The target was a tetratricopeptide repeat protein from Gammaproteobacteria, possibly a single domain of it.

Target sequence: GKAIPELQQAVRANPKDSEALGALGQAYSQKGDRANAVANLEKALALDPHSSNNDKWNSLLKVNRYWLAIQQGVAALKANNPDRAERLFRQARNVD

Starting nanobody, numbered sequentially along the chain: EVQLVESGGGLVQAGGSLRLSCVASGIRLGSLPLAWYRQPPGNERDWVATIADPLTESADSVKGRFTVSRDNAKNTLYLQMNSLEPEDTATYYCWDILRRIWGQGTLVTVSS

Every structure and binding outcome described here was computed, and none was measured.

The first trial introduced S31K/E57D, and the predicted change in binding was an increase over the starting design. In CDR2, E57 had packed against target V74 and K78 and formed a salt bridge with K78. The shorter D57 kept the salt bridge and the V74 contact but no longer packed against K78. Position 31, in CDR1, made no consistent contact as either serine or lysine. The contacts did not explain the gain, and neither mutation could be credited alone. Both were carried forward, and this variant became the incumbent.

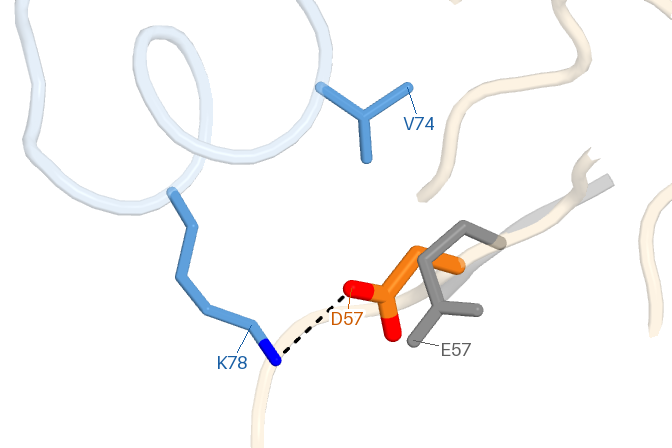
E57D beside target V74 and K78, with the old side chain in gray, the new one in orange and target residues in blue. Each close-up shows one of several predicted models, with close polar atoms joined by dashes; a bond that most other predictions lack is treated as absent in the text.

The S58Y/R99N variant was predicted to associate with the target about as readily as the incumbent. Position 58 in CDR2 only grazed target K78, whether serine or tyrosine, and position 99 in CDR3 had no stable contact before or after. Binder A52 lost its packing against target I70 at no evident cost. Both mutated sites appeared peripheral, and neither mutation was kept.

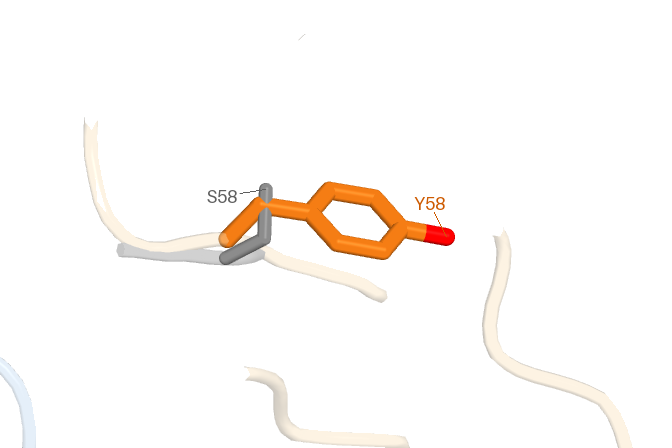
S58Y, with no target residue near enough to be drawn.

L32I/R100K was expected to leave affinity essentially intact. In CDR1, L32 had rested against target R93, a contact that isoleucine did not maintain. In CDR3, K100 preserved the salt bridge to target E86, while losing both the arginine's packing on that residue and its proximity to the like-charged target R90. Either basic side chain therefore seemed able to pair with E86. The incumbent was retained.

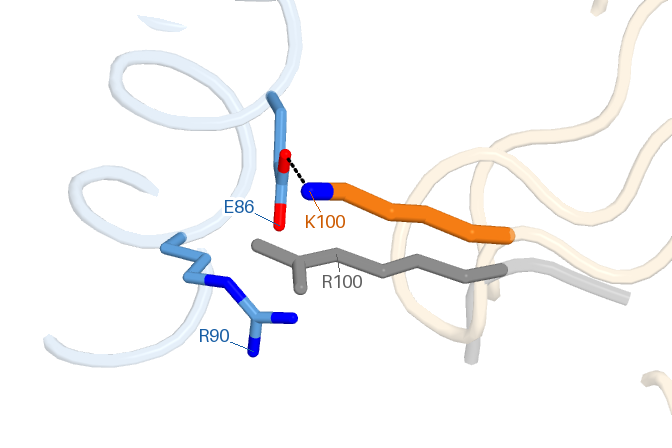
R100K with target E86 and R90.

With P33R/D53E, modelled binding came out far weaker than for the incumbent. P33 in CDR1 had packed against target F89, and D53 in CDR2 had made a backbone hydrogen bond with target Y66. The variant could not be placed reliably on the target, so its contacts were unknown. A long, charged arginine may have fitted poorly beside F89, or the longer glutamate may have disturbed CDR2, but the trial did not separate these possibilities. The pair was discarded.

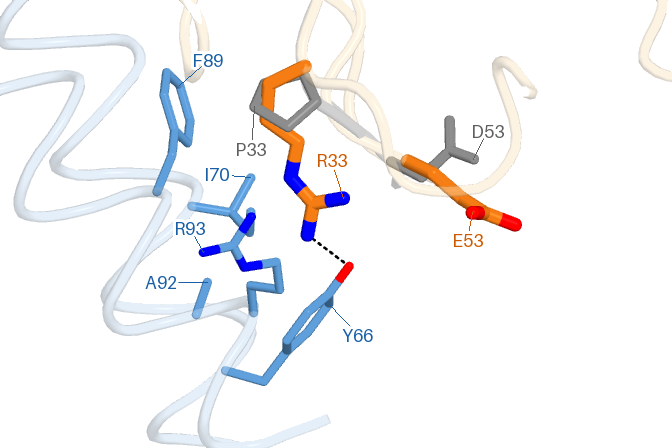
P33R/D53E with target Y66, I70, F89, A92 and R93.

L32V did not appreciably alter predicted binding. Like isoleucine, the β-branched valine lost the contact that leucine had made with target R93, which suggested that this contact contributed little. The incumbent was unchanged.

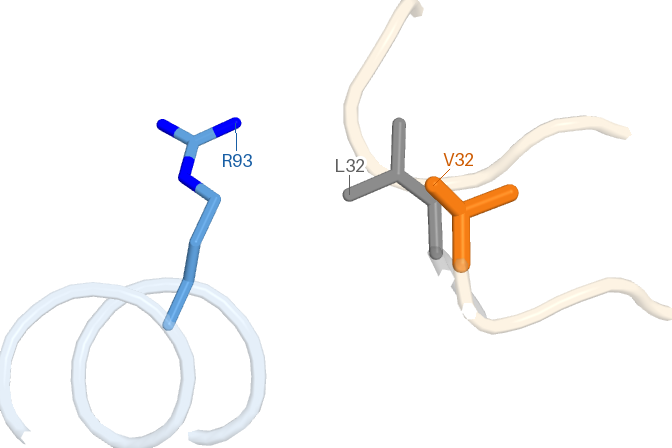
L32V with target R93.

For L55K, the computed effect was a large decrease in binding. L55 in CDR2 had packed against target I70 and Q71, whereas the lysine made no lasting contact. Leucine presumably shielded a nonpolar stretch of this helix, where a charged side chain would be costly to bury. The mutation was rejected.

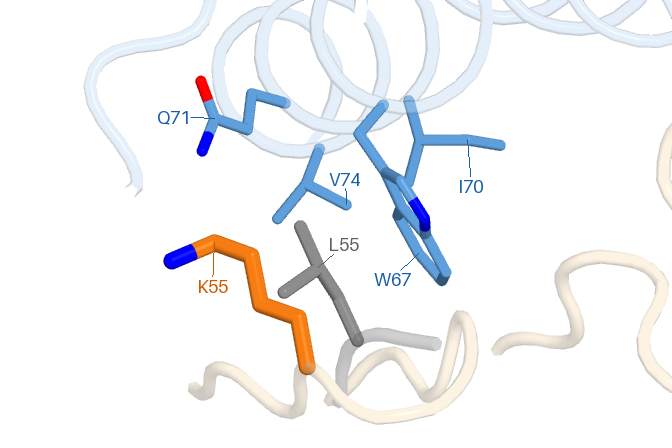
L55K with target W67, I70, Q71 and V74.

The L32V/A52L variant was predicted to associate much less readily than the incumbent. V32 again lacked the contact with target R93, but that mutation had been neutral alone, which implicated A52L in CDR2. Alanine had packed against target I70, and leucine reached F89 as well. Binder Y37 also gained a contact with target L77. However, binder L55 came away from target I70 and Q71, and binder K63 moved from the like-charged target K78. The larger side chain probably shifted the loop and displaced L55. Neither mutation was adopted.

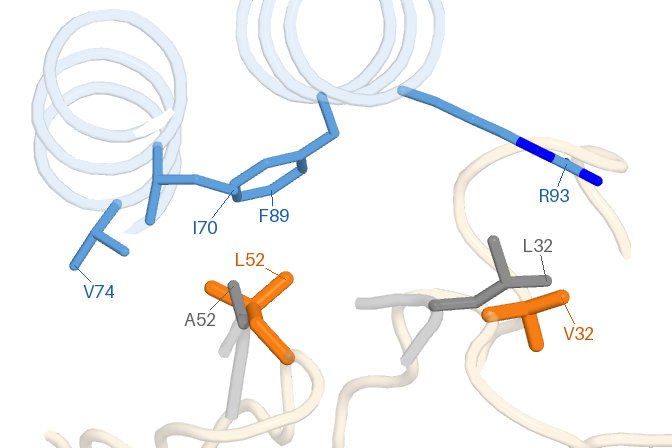
A52L and L32V with target I70, V74, F89 and R93.

T50F was expected to lower affinity sharply. T50 in CDR2 had packed against target L77, and with phenylalanine no dependable model of the complex was obtained. Although an aromatic ring might seem suited to a hydrophobic partner, it was plausibly too large for the space available. Threonine was retained.

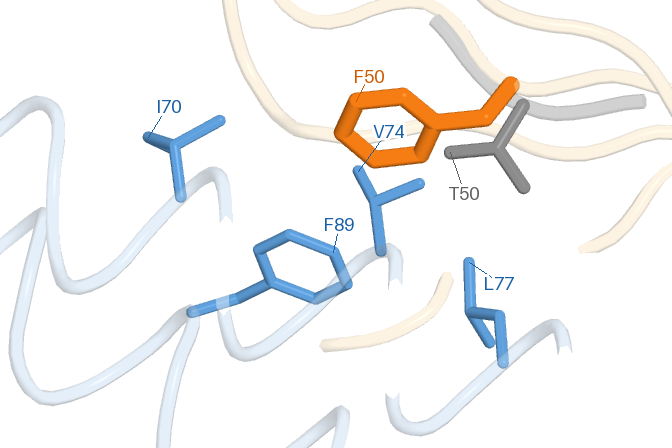
T50F with target I70, V74, L77 and F89.

With L32R/A52G, predicted binding was much weaker than for the incumbent. The original residues had contacted target R93 and I70, respectively, and the variant had no well-defined bound arrangement. Arginine could have been repelled by R93, while glycine removed a methyl group and could have loosened CDR2. This trial alone did not distinguish between the two, and both mutations were dropped.

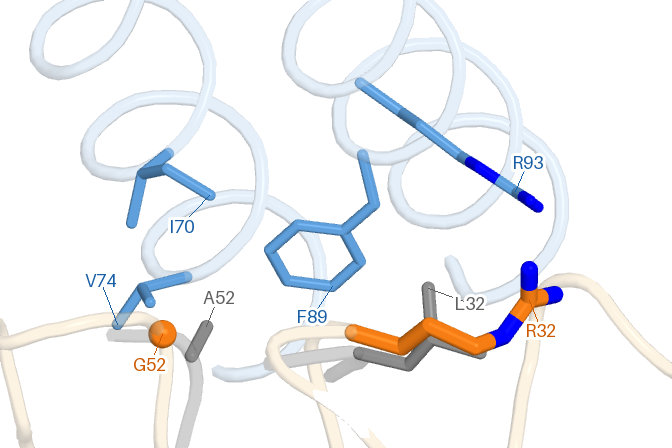
A52G and L32R with target I70, V74, F89 and R93.

L32W produced no clear change in computed binding. Tryptophan packed against target R93 as leucine had, and new contacts appeared between binder P54 and target Y66 and between binder L98 and target E86. The tolerance of so large a ring suggested that position 32 lay at an open edge of the interface. The incumbent stood.

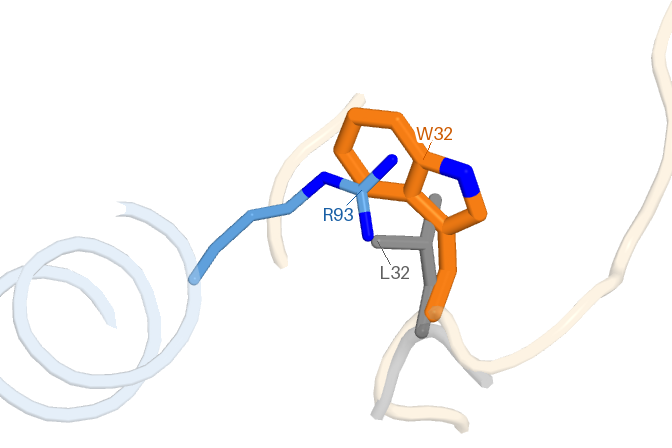
L32W with target R93.

For T50L, the prediction was a large decrease in binding. Where threonine had packed only against target L77, leucine also touched V74 and F89, but binder L55 lost its contact with target Q71. Taken with T50F, this suggested a tight site in which extra bulk prevented CDR2 from seating properly, although loss of the threonine hydroxyl might also have mattered. The mutation was not kept.

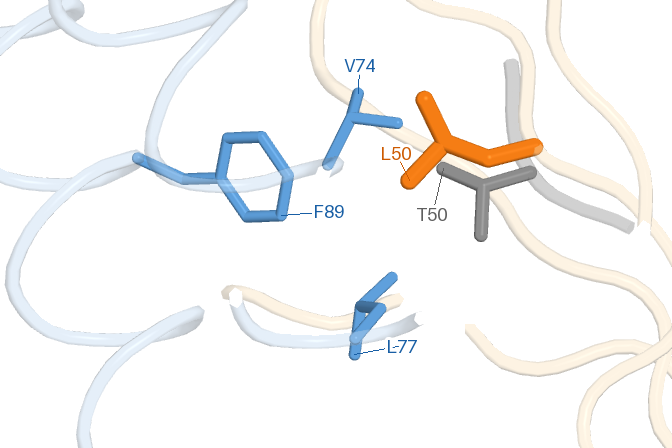
T50L with target V74, L77 and F89.

The L32R variant was modelled as associating about as readily as the incumbent, which remained in place. Packing against target R93 gave way to a close approach of like charges, apparently tolerated because the site was exposed to solvent. The loss seen with L32R/A52G was therefore more likely due to A52G, alone or in combination. Since the contact between binder A52 and target I70 had disappeared harmlessly with S58Y/R99N, glycine may have acted chiefly through loop flexibility.

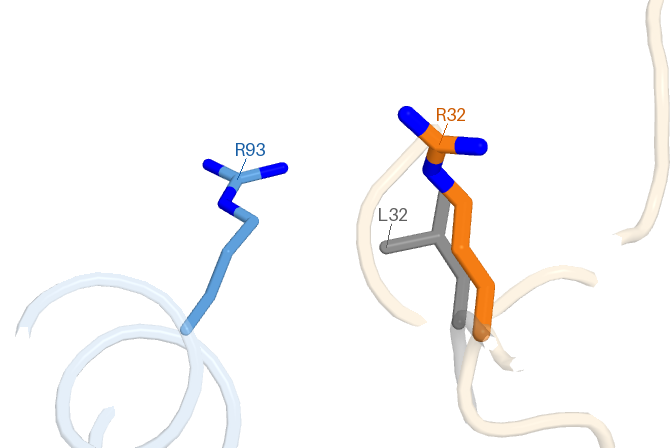
L32R with target R93.

D53Y/L55A was expected to lower affinity. Y53 retained the backbone hydrogen bond with target Y66. A55 only brushed target W67 and I70, in place of the leucine's packing on I70 and Q71. Elsewhere, binder R100 gained a salt bridge with target D83 and moved away from target R90. Reduced hydrophobic coverage at position 55 would agree with the L55K result, but a contribution from D53Y could not be excluded. The pair was set aside.

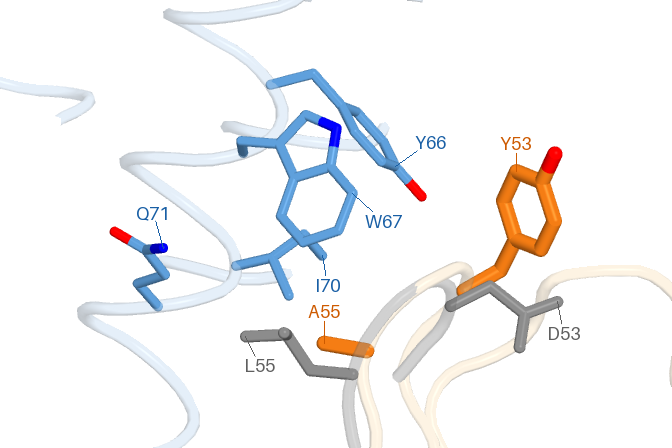
L55A and D53Y with target Y66, W67, I70 and Q71.

With P54S, modelled binding came out far stronger than for the incumbent. The CDR2 proline had packed against target W67, which serine scarcely touched. The neighboring binder D53, however, gained packing and a hydrogen bond with target Y66, and binder K31 formed a salt bridge with target D96 at the end of the chain. Removing the proline's backbone constraint probably let the loop settle more favorably against the helix. This variant, S31K/P54S/E57D, became the incumbent.

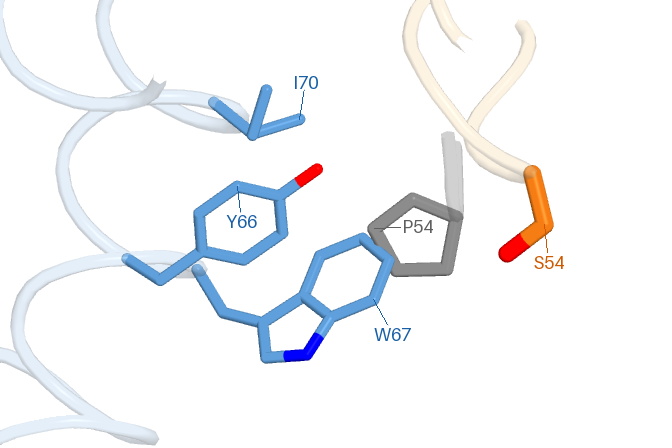
P54S with target Y66, W67 and I70.

P33G left predicted binding about the same as for the new incumbent. Glycine kept only a marginal contact with target F89, and binder A52 lost its packing on target I70. Meanwhile, binder L32 came to lie against target Y66, I70 and A92, so a more flexible CDR1 may have compensated for the missing ring. The mutation was not carried forward.

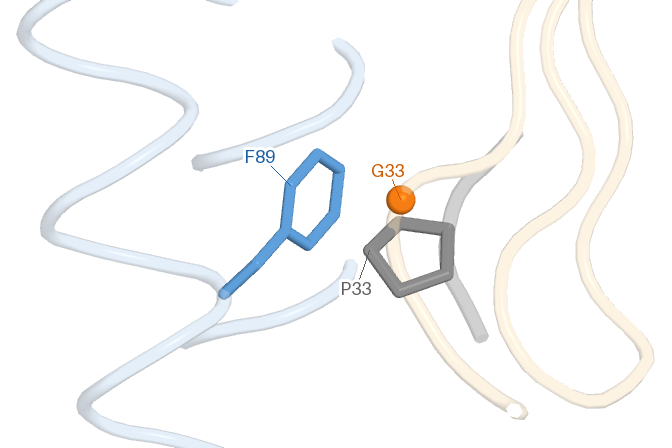
P33G with target F89.

For P33G/I97V, the computed change in binding was negligible. G33 again made little contact with target F89, and binder L32 packed against target A92 and R93. In CDR3, I97 had packed against target L77, E86 and F89, and the shorter valine kept E86 and F89 but no longer reached L77. A slightly smaller hydrophobic residue thus appeared sufficient, at least alongside G33. The incumbent was retained.

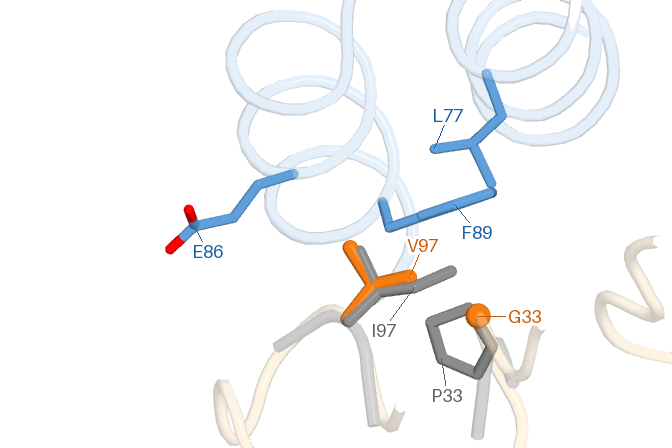
I97V and P33G with target L77, E86 and F89.

The G30S variant was predicted to associate as readily as the incumbent. This CDR1 position had no persistent contact with the target as glycine or serine, consistent with the lack of effect. The mutation was not adopted.

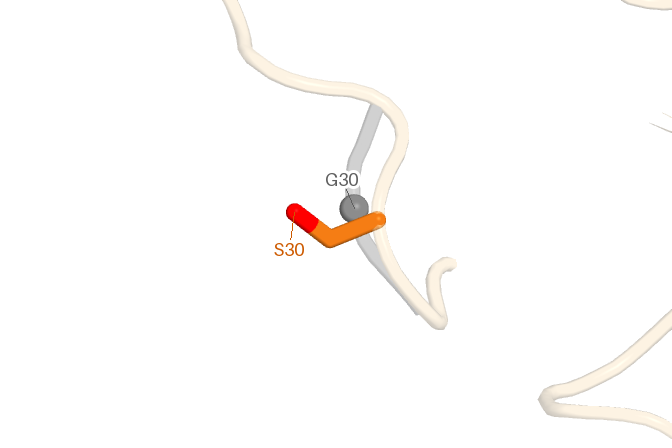
G30S, with no target residue within drawing range.

The best design overall was S31K/P54S/E57D. Its predicted binding was far stronger than that of the starting nanobody, and its interface was modelled with confidence.

Final sequence: EVQLVESGGGLVQAGGSLRLSCVASGIRLGKLPLAWYRQPPGNERDWVATIADSLTDSADSVKGRFTVSRDNAKNTLYLQMNSLEPEDTATYYCWDILRRIWGQGTLVTVSS

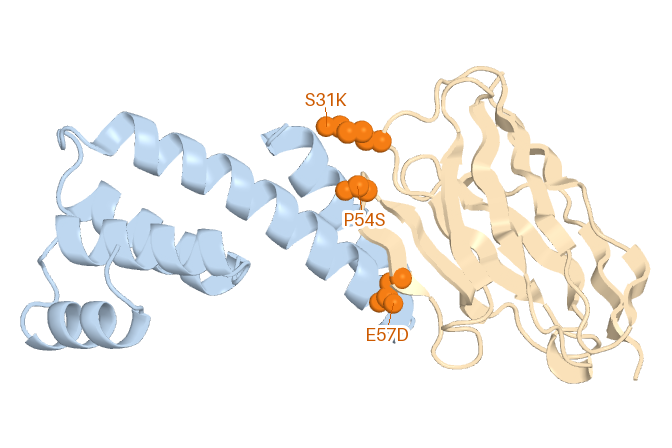
The whole final complex, with the target in pale blue, the binder in pale orange and side chains that differ from the start as orange spheres.

Overall, the predictions favored a binder that covered the target's helical hydrophobic surface at I70, V74, L77 and F89 with closely fitting side chains. In CDR2, this meant a small threonine at 50, alanine at 52 and a hydrophobic leucine at 55. Serine was preferred to proline at 54, with binder D53 engaging target Y66. Binder P33 and I97 packed on target F89, though both tolerated smaller residues. Binder W47 (on target L77 and K78), W95 (on target P82) and L98 (on target F89, R90 and R93) completed the packing but were never varied.

Around this core, the favored design presented complementary charges: binder D57 and D60 to target K78, binder R100 to target D83 and E86, and binder K31 to target D96. Binder positions 30, 32, 58 and 99 accepted substitutions without predicted gain. The predictions argued against added bulk at 50 or 52, even when it created new contacts, and against lysine at 55. Less directly, they also disfavored glycine at 52 and the combinations P33R/D53E and D53Y/L55A.